The target was a DUF2442 domain-containing protein from Streptomyces.

Target sequence: MVDLIHLSDGDNSFRVRVLGRRMPGVLPLHDLFDAEVLIESGFVSGRLDLGLYPDDLDGWSRALDVLAAGGDVRWPDDDRSPEIRVQALDREHETPTVRVEDVARSGISVSIPLSLEDGWIHDQRKRLRLVRRKWPSEVLKTSPGAYEWRR

Starting binder, a nanobody (VHH) numbered sequentially along its chain: DVQLVESGGGLVQPGGSLRLSCAASGRTYRFLMEGWFRQAPGKEREFIGAITYSGKRTYYAVSEKGRFTISRDNSKNTLYLQMNSLRPEDTAVYYCAAVTLGQKPSADSPFDYWGQGTLVTVSS

A model of the two together, with the target as the first chain:
Amino acid sequence: MVDLIHLSDGDNSFRVRVLGRRMPGVLPLHDLFDAEVLIESGFVSGRLDLGLYPDDLDGWSRALDVLAAGGDVRWPDDDRSPEIRVQALDREHETPTVRVEDVARSGISVSIPLSLEDGWIHDQRKRLRLVRRKWPSEVLKTSPGAYEWRR
Amino acid sequence: DVQLVESGGGLVQPGGSLRLSCAASGRTYRFLMEGWFRQAPGKEREFIGAITYSGKRTYYAVSEKGRFTISRDNSKNTLYLQMNSLRPEDTAVYYCAAVTLGQKPSADSPFDYWGQGTLVTVSS
């Protein structure tokens, strides 16, 4: 397993950990991942299941570009649960913050301030490369919604 | 627990159309993906297509060549399969299936839940 996302200061941490492919070798579910969201602090600890679709890794790459430009993101950018939001921040007013909401079950949300070091986005890009390396795409997209096995 | 129930099967002439429905009961907004399969007599189960819970992504088997359309109405918690230009070789039992969070797929399929099926017969 590999941490796709790991945001931590000495007090609080937020992770998205990829556990592996769900049923590898099945073309309709190619590259579908089982993952988990992990939140840890001296006050709160939590875990939620997270499913990732084939193109969510590309979505995370785009989200990192928005964060690098000082914007805020929701990723994955759909209505799945849990809902994750990252505020890259206004360095003049607040620290970076991650908000996680368990929309499907408890309805509880947690907001986690993180005093991140310079280069934290670069670290996430490295992690994304590691995930793509460990689980390289097994398919080629031939048209919208159509895939073939890569040989 | 989740139950899936298909409806809309029946007898149709070649060139005709049918719309199949799959209603889900229980806590269903937790699905990662829902899909349609079919099984003709004496053949292996065949994937038709799938749709993500959000409806933003659809996947189709290449062999159906655009005759079938999968959609979802989240307000009714219902999955649909629109089938057009039907042919006798489309005669089969049609199944809906779902993938949920946190549940491991069976050894035979990545889908956790299956309906009992609805028969579609295409014949003149």

Every structure and binding outcome described here was predicted by computation rather than measured.

## Trial 1: P110M

The CDR3 edit P110M left predicted affinity about the same, and the starting design remained the running best. Proline had rested against target M23, V26 and L29, whereas methionine reached only M23. Binder P105 also lost its contact with target R22. The broader nonpolar contact of the proline ring was apparently dispensable.

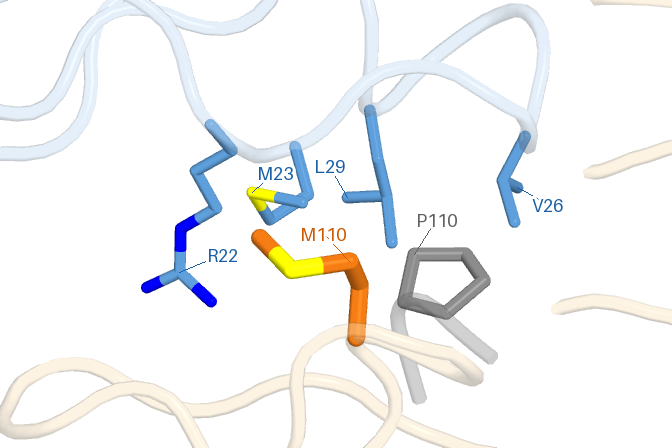
P110M beside target R22, M23, V26 and L29, with the old side chain in gray, the new one in orange and target residues in blue. Throughout, dashed lines are the polar contacts of just the one model drawn; the description keeps to bonds found in a majority of the models.

## Trial 2: D112E

With D112E in CDR3, the design came out level in the prediction, and the edit was not kept. Aspartate had formed a salt bridge with target R22; glutamate, equally charged but one methylene longer, found no lasting partner. Binder M33 and F111 gained contacts with target P28, which may have offset the loss.

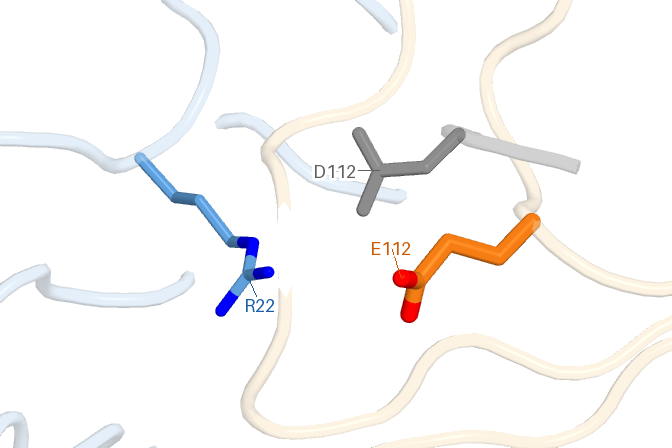
D112E shown with target R22.

## Trial 3: P110A

The calculation neither favored nor disfavored P110A, so proline stayed. Alanine gave up target V26 and L29, kept M23, and met R22 through both packing and a backbone hydrogen bond. Binder T100 meanwhile lost its own backbone bond to R22, suggesting that CDR3 had merely exchanged one hold on the arginine for another.

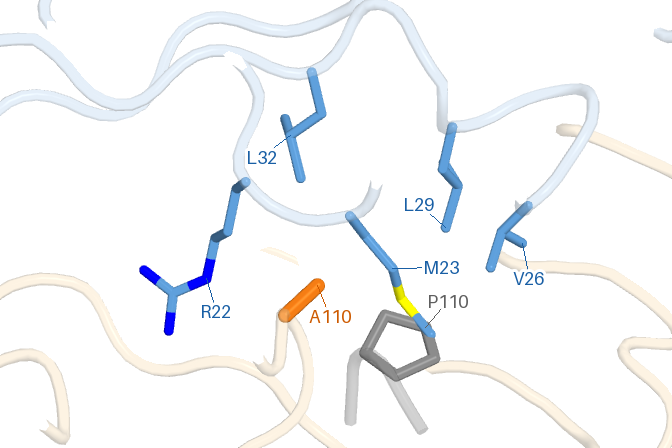
P110A shown with target R22, M23, V26, L29 and L32.

## Trial 4: Y29K

Predicted affinity increased with Y29K in CDR1, and this variant became the running best. Tyrosine had only grazed target V103 and A104. Lysine also brushed target D79, R80 and S81, where a positive charge may have suited the loop's acidic residues, although it formed no salt bridge. Elsewhere, binder R57 gained a salt bridge with target D31 and packing against P54, binder M33 reached target P28, and binder L32 lost its packing against target Y53. The benefit may therefore have been partly indirect.

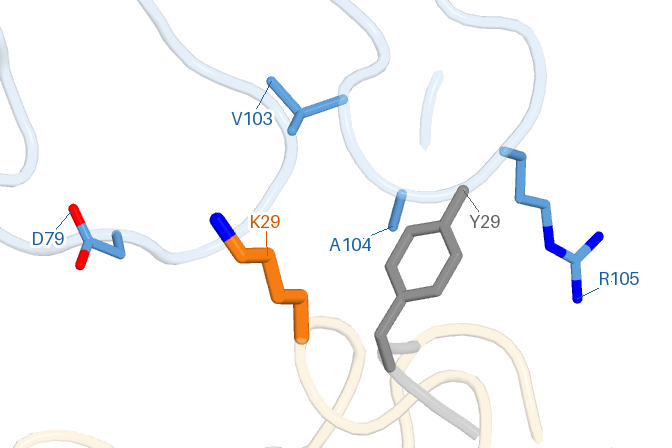
Y29K shown with target D79, V103, A104 and R105.

## Trial 5: G102K

Adding G102K in CDR3 made no appreciable difference to the modelled interaction, and glycine was retained. It had lain at the fringe of target R22 and D49, and lysine added only a glancing contact with target D34. Neither carboxylate formed a salt bridge with the new charge. The binder shifted, trading several contacts, with its K29 replacing its R30 against target A104.

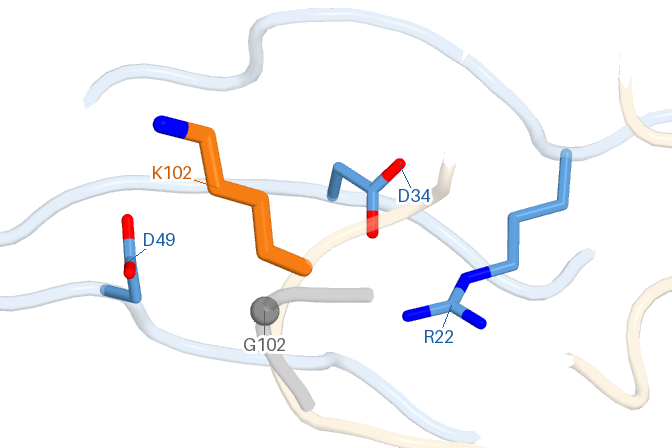
G102K shown with target R22, D34 and D49.

## Trial 6: P105W

The CDR3 edit P105W finished about even with the running best in the prediction and was set aside. Proline had lain against target R22 and M23, while the much larger tryptophan made no persistent contact. The binder settled into a different position, in which its L32 and M33 both packed against target Y53, perhaps compensating for what was lost.

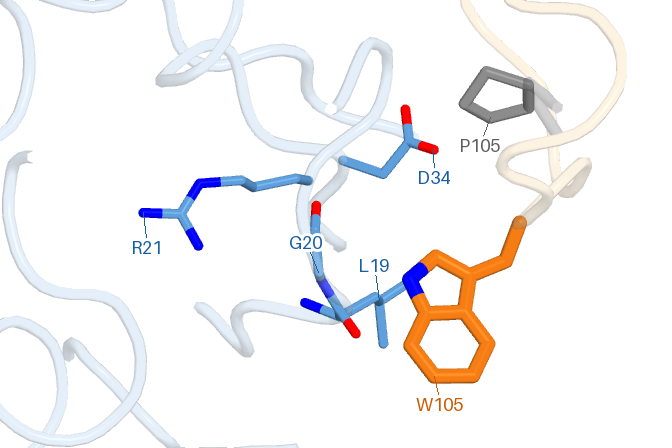
P105W with target L19, G20, R21 and D34, the old binder superimposed on the new pose.

## Trial 7: V99D

The modelled interaction got much stronger with V99D in CDR3, which joined Y29K in the running best. Valine had offered only nonpolar contact to target R22 and L29. Aspartate, of similar size, formed a salt bridge with R22, and this charge pairing was the likeliest source of the gain. Binder T100 lost its backbone bond to R22 and binder R57 its bridge to target D31, but binder L32, Y59 and L101 gained packing against target Y53, V139 and R22, respectively.

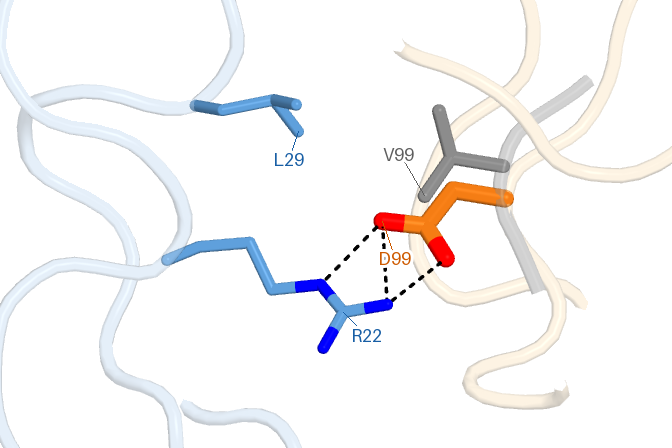
V99D shown with target R22 and L29.

## Trial 8: L32H, M33W and K56S

Together, L32H and M33W in CDR1 and K56S in CDR2 came out far behind in the prediction and were discarded. Binder L32 had packed against target L32, G51 and Y53 and made a backbone hydrogen bond to Y53. Histidine kept only G51 and added target R80. Tryptophan spread across target M23, L29, L32 and Y53 but left P28, while serine lost the lysine's faint contacts.

The binder moved, and its own Y53 also lost a backbone bond to target Y53. Added bulk may have displaced the loops, though no edit was tested alone.

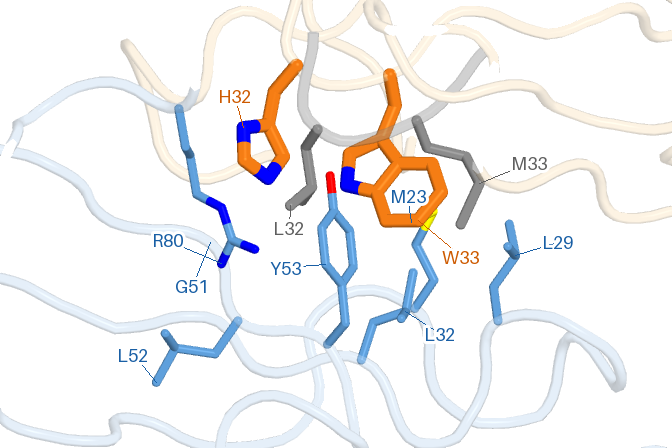
L32H and M33W shown with target M23, L29, L32, G51, L52, Y53 and R80.

## Trial 9: R27N, F31Y and S54R

When R27N and F31Y in CDR1 were combined with S54R in CDR2, predicted affinity decreased, and the running best stood. Binder R27 had skimmed target A104 and R105, binder F31 had skimmed target Y53 and R80, and binder S54 had sat against target D78. None of the replacements held a contact, even though arginine could in principle have paired with D78. The cost could not be assigned to any one edit.

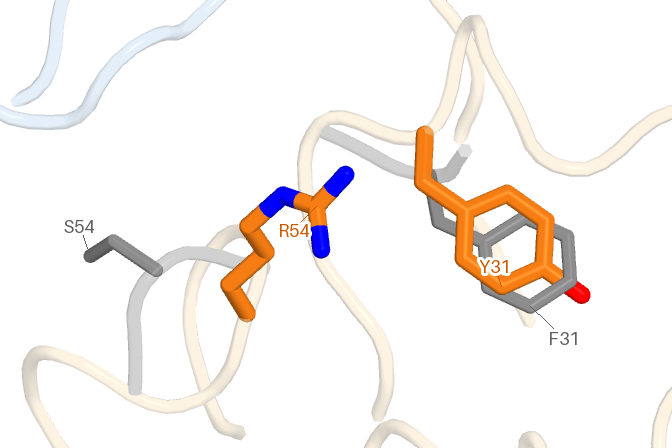
S54R and F31Y, with the old binder superimposed on the new pose and no target residue near enough to draw.

## Trial 10: F31Y, Y59L and P105D

The set F31Y, Y59L and P105D, one edit in each CDR, was strongly disfavored by the calculation and dropped. The ring of binder Y59 had spanned target L27, P28, V139 and Y147, of which leucine kept only Y147. Aspartate lost the proline's contacts with target R22, M23 and L29, binder Y31 again found no partner, and the pose changed. Stripping packing from two sites at once plausibly accounted for the result.

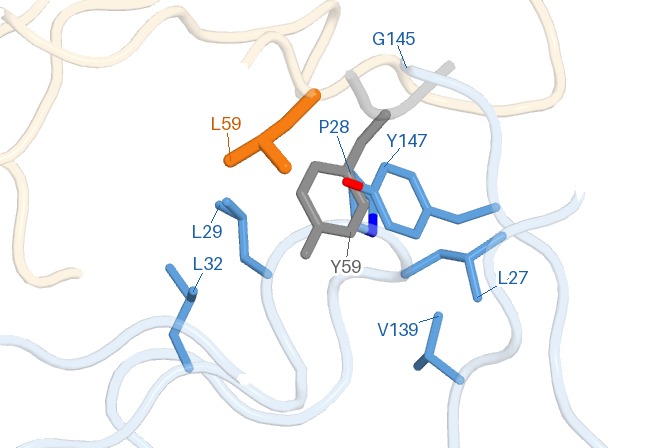
Y59L shown with target L27, P28, L29, L32, V139, G145 and Y147.

## Trial 11: A50Q

A50Q in CDR2 made the modelled interaction weaker and was not carried forward. Alanine had just reached target P28, and glutamine pressed more fully against it. However, binder M33 lost P28, and binder Y59 lost both target L27 and P28. The longer, polar side chain seemed to crowd its neighbors away from a nonpolar loop that suited them better.

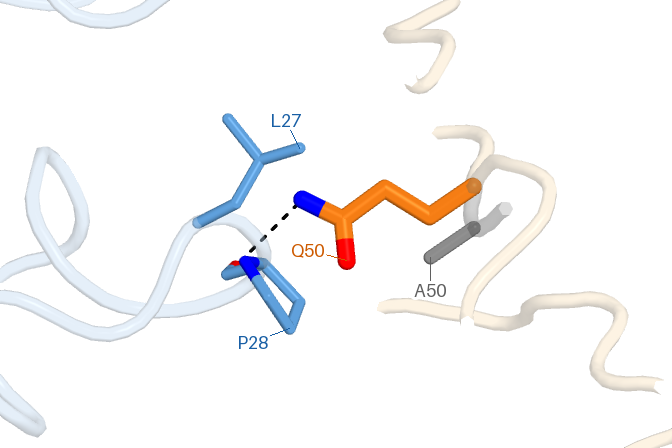
A50Q shown with target L27 and P28.

## Trial 12: Y53D

The binder's CDR2 edit Y53D came out behind in the prediction, so tyrosine was kept. It had lain against target R80 and made a backbone hydrogen bond to target Y53. Aspartate retained only a slight contact with the latter, and neighboring binder S54 lost target D78. Although R80 offered a positive charge, it followed target D77, D78 and D79, which may have repelled another carboxylate.

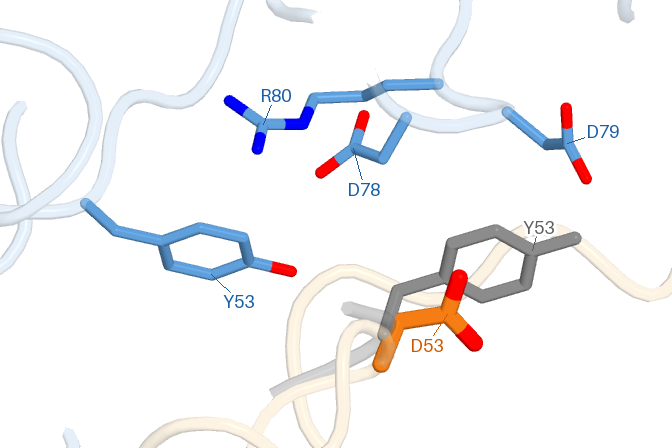
Binder Y53D shown with target Y53, D78, D79 and R80.

## Trial 13: P105Y

With P105Y in CDR3, predicted affinity decreased, and the running best was unchanged. Proline had contacted target R22, M23 and L29; tyrosine met M23 and V26. Binder F47 and Y59 both lost target L27, and binder M33 moved from target P28 to L29. Bulk alone was an incomplete explanation, since tryptophan had been tolerated here before V99D. The cost of a large ring may have depended on how the rest of the interface adjusted.

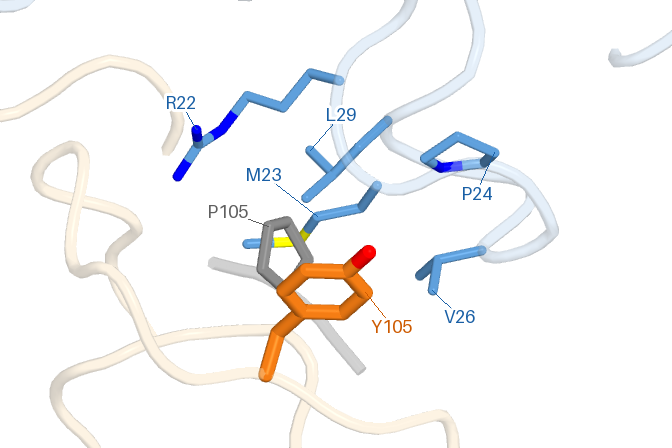
P105Y shown with target R22, M23, P24, V26 and L29.

## Trial 14: S54Y, R57W and L101S

Combining S54Y and R57W in CDR2 with L101S in CDR3 made the modelled interaction far weaker, and none was retained. The binder could not be placed reliably, so only the old contacts offered clues. Binder S54 had touched target D78, binder R57 had bridged to target D55 while lying against P54 and Y147, and binder L101 had covered target R22, D49, L50 and G51. Removing a charge pair and a broad nonpolar contact while enlarging a small residue was probably too disruptive, but the effects could not be separated.

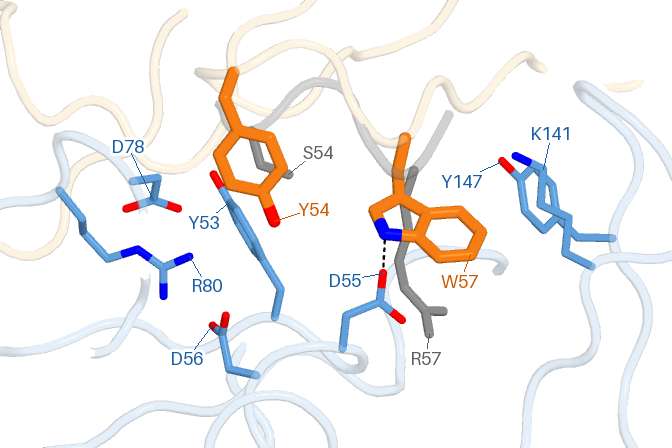
R57W and S54Y shown with target Y53, D55, D56, D78, R80, K141 and Y147.

## Trial 15: R30F

Predicted affinity held roughly steady with R30F in CDR1, and the edit was not adopted. Arginine had formed a salt bridge with target E83, hydrogen-bonded to the backbone of D79, and packed against D79, V103 and A104. Phenylalanine merely brushed target A104 and R105, while packing elsewhere was both gained and lost. The contacts did not explain why giving up so much cost so little.

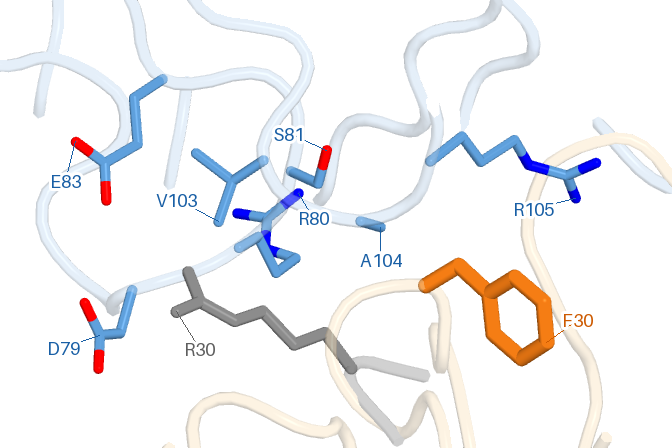
R30F shown with target D79, R80, S81, E83, V103, A104 and R105.

## Trial 16: R30S, F31M and A107P

R30S and F31M in CDR1, together with A107P in CDR3, came out ahead in the prediction and entered the running best. Serine surrendered the arginine's network, keeping a light touch on target A104, and methionine grazed target Y53 and R80 as phenylalanine had. Proline settled against target M23, which alanine had scarcely reached.

Binder R27, L32 and M33 gained packing against target R105, R22 and L29, respectively, while binder L32 lost packing against target L32 and Y53, and binder F47 left target L27. A stiffer CDR3 with closer nonpolar contact may have helped, but the gain belonged to the three edits as a group.

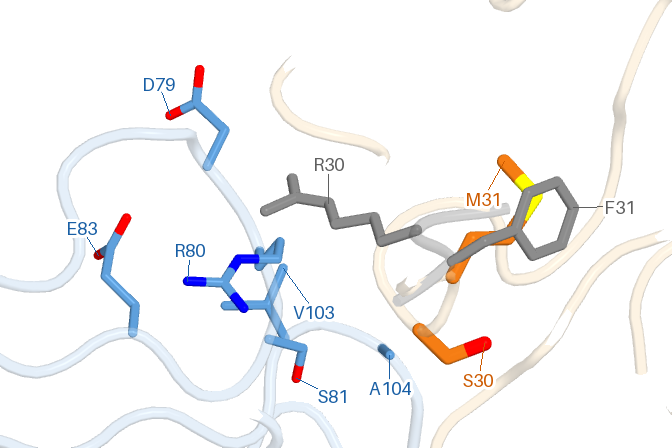
R30S and F31M shown with target D79, R80, S81, E83, V103 and A104.

## What the predictions favored

The best design overall carried Y29K, R30S, F31M, V99D and A107P. It came out far ahead of the start in the prediction, with a confidently modelled interface.

Final sequence: DVQLVESGGGLVQPGGSLRLSCAASGRTKSMLMEGWFRQAPGKEREFIGAITYSGKRTYYAVSEKGRFTISRDNSKNTLYLQMNSLRPEDTAVYYCAADTLGQKPSPDSPFDYWGQGTLVTVSS

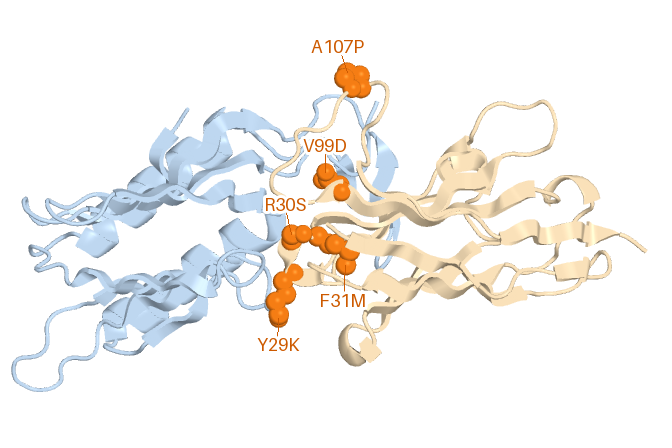
The whole final complex, with the target in pale blue, the binder in pale orange and side chains that differ from the start as orange spheres.

The clearest computed preference was for a short acidic side chain at binder position 99, paired with target R22. The final model also held salt bridges from binder R57, K104 and K65 to target D55, D34 and E148, respectively, though none was tested alone. Lysine was favored over tyrosine at binder position 29, near the target's acidic loop, whereas a lysine at binder position 102 added nothing.

Around these charges, the predictions favored closely fitted packing: a small residue at binder position 50 beside target P28, tyrosine at binder position 53 against target R80, and proline over tyrosine at binder position 105. Evidence from grouped edits, necessarily less certain, supported keeping the binder's nonpolar L32, M33 and L101, small S54, cationic R57 and aromatic Y59, and adopting S30, M31 and P107 together. Binder positions 30, 110 and 112 tolerated the substitutions tried, despite losing contacts.

The changes to avoid, by these calculations, were an acidic residue facing target D77 to D79, larger side chains that displaced the packing around target L27 and P28, and edits that cost the backbone hydrogen bonds to target Y53.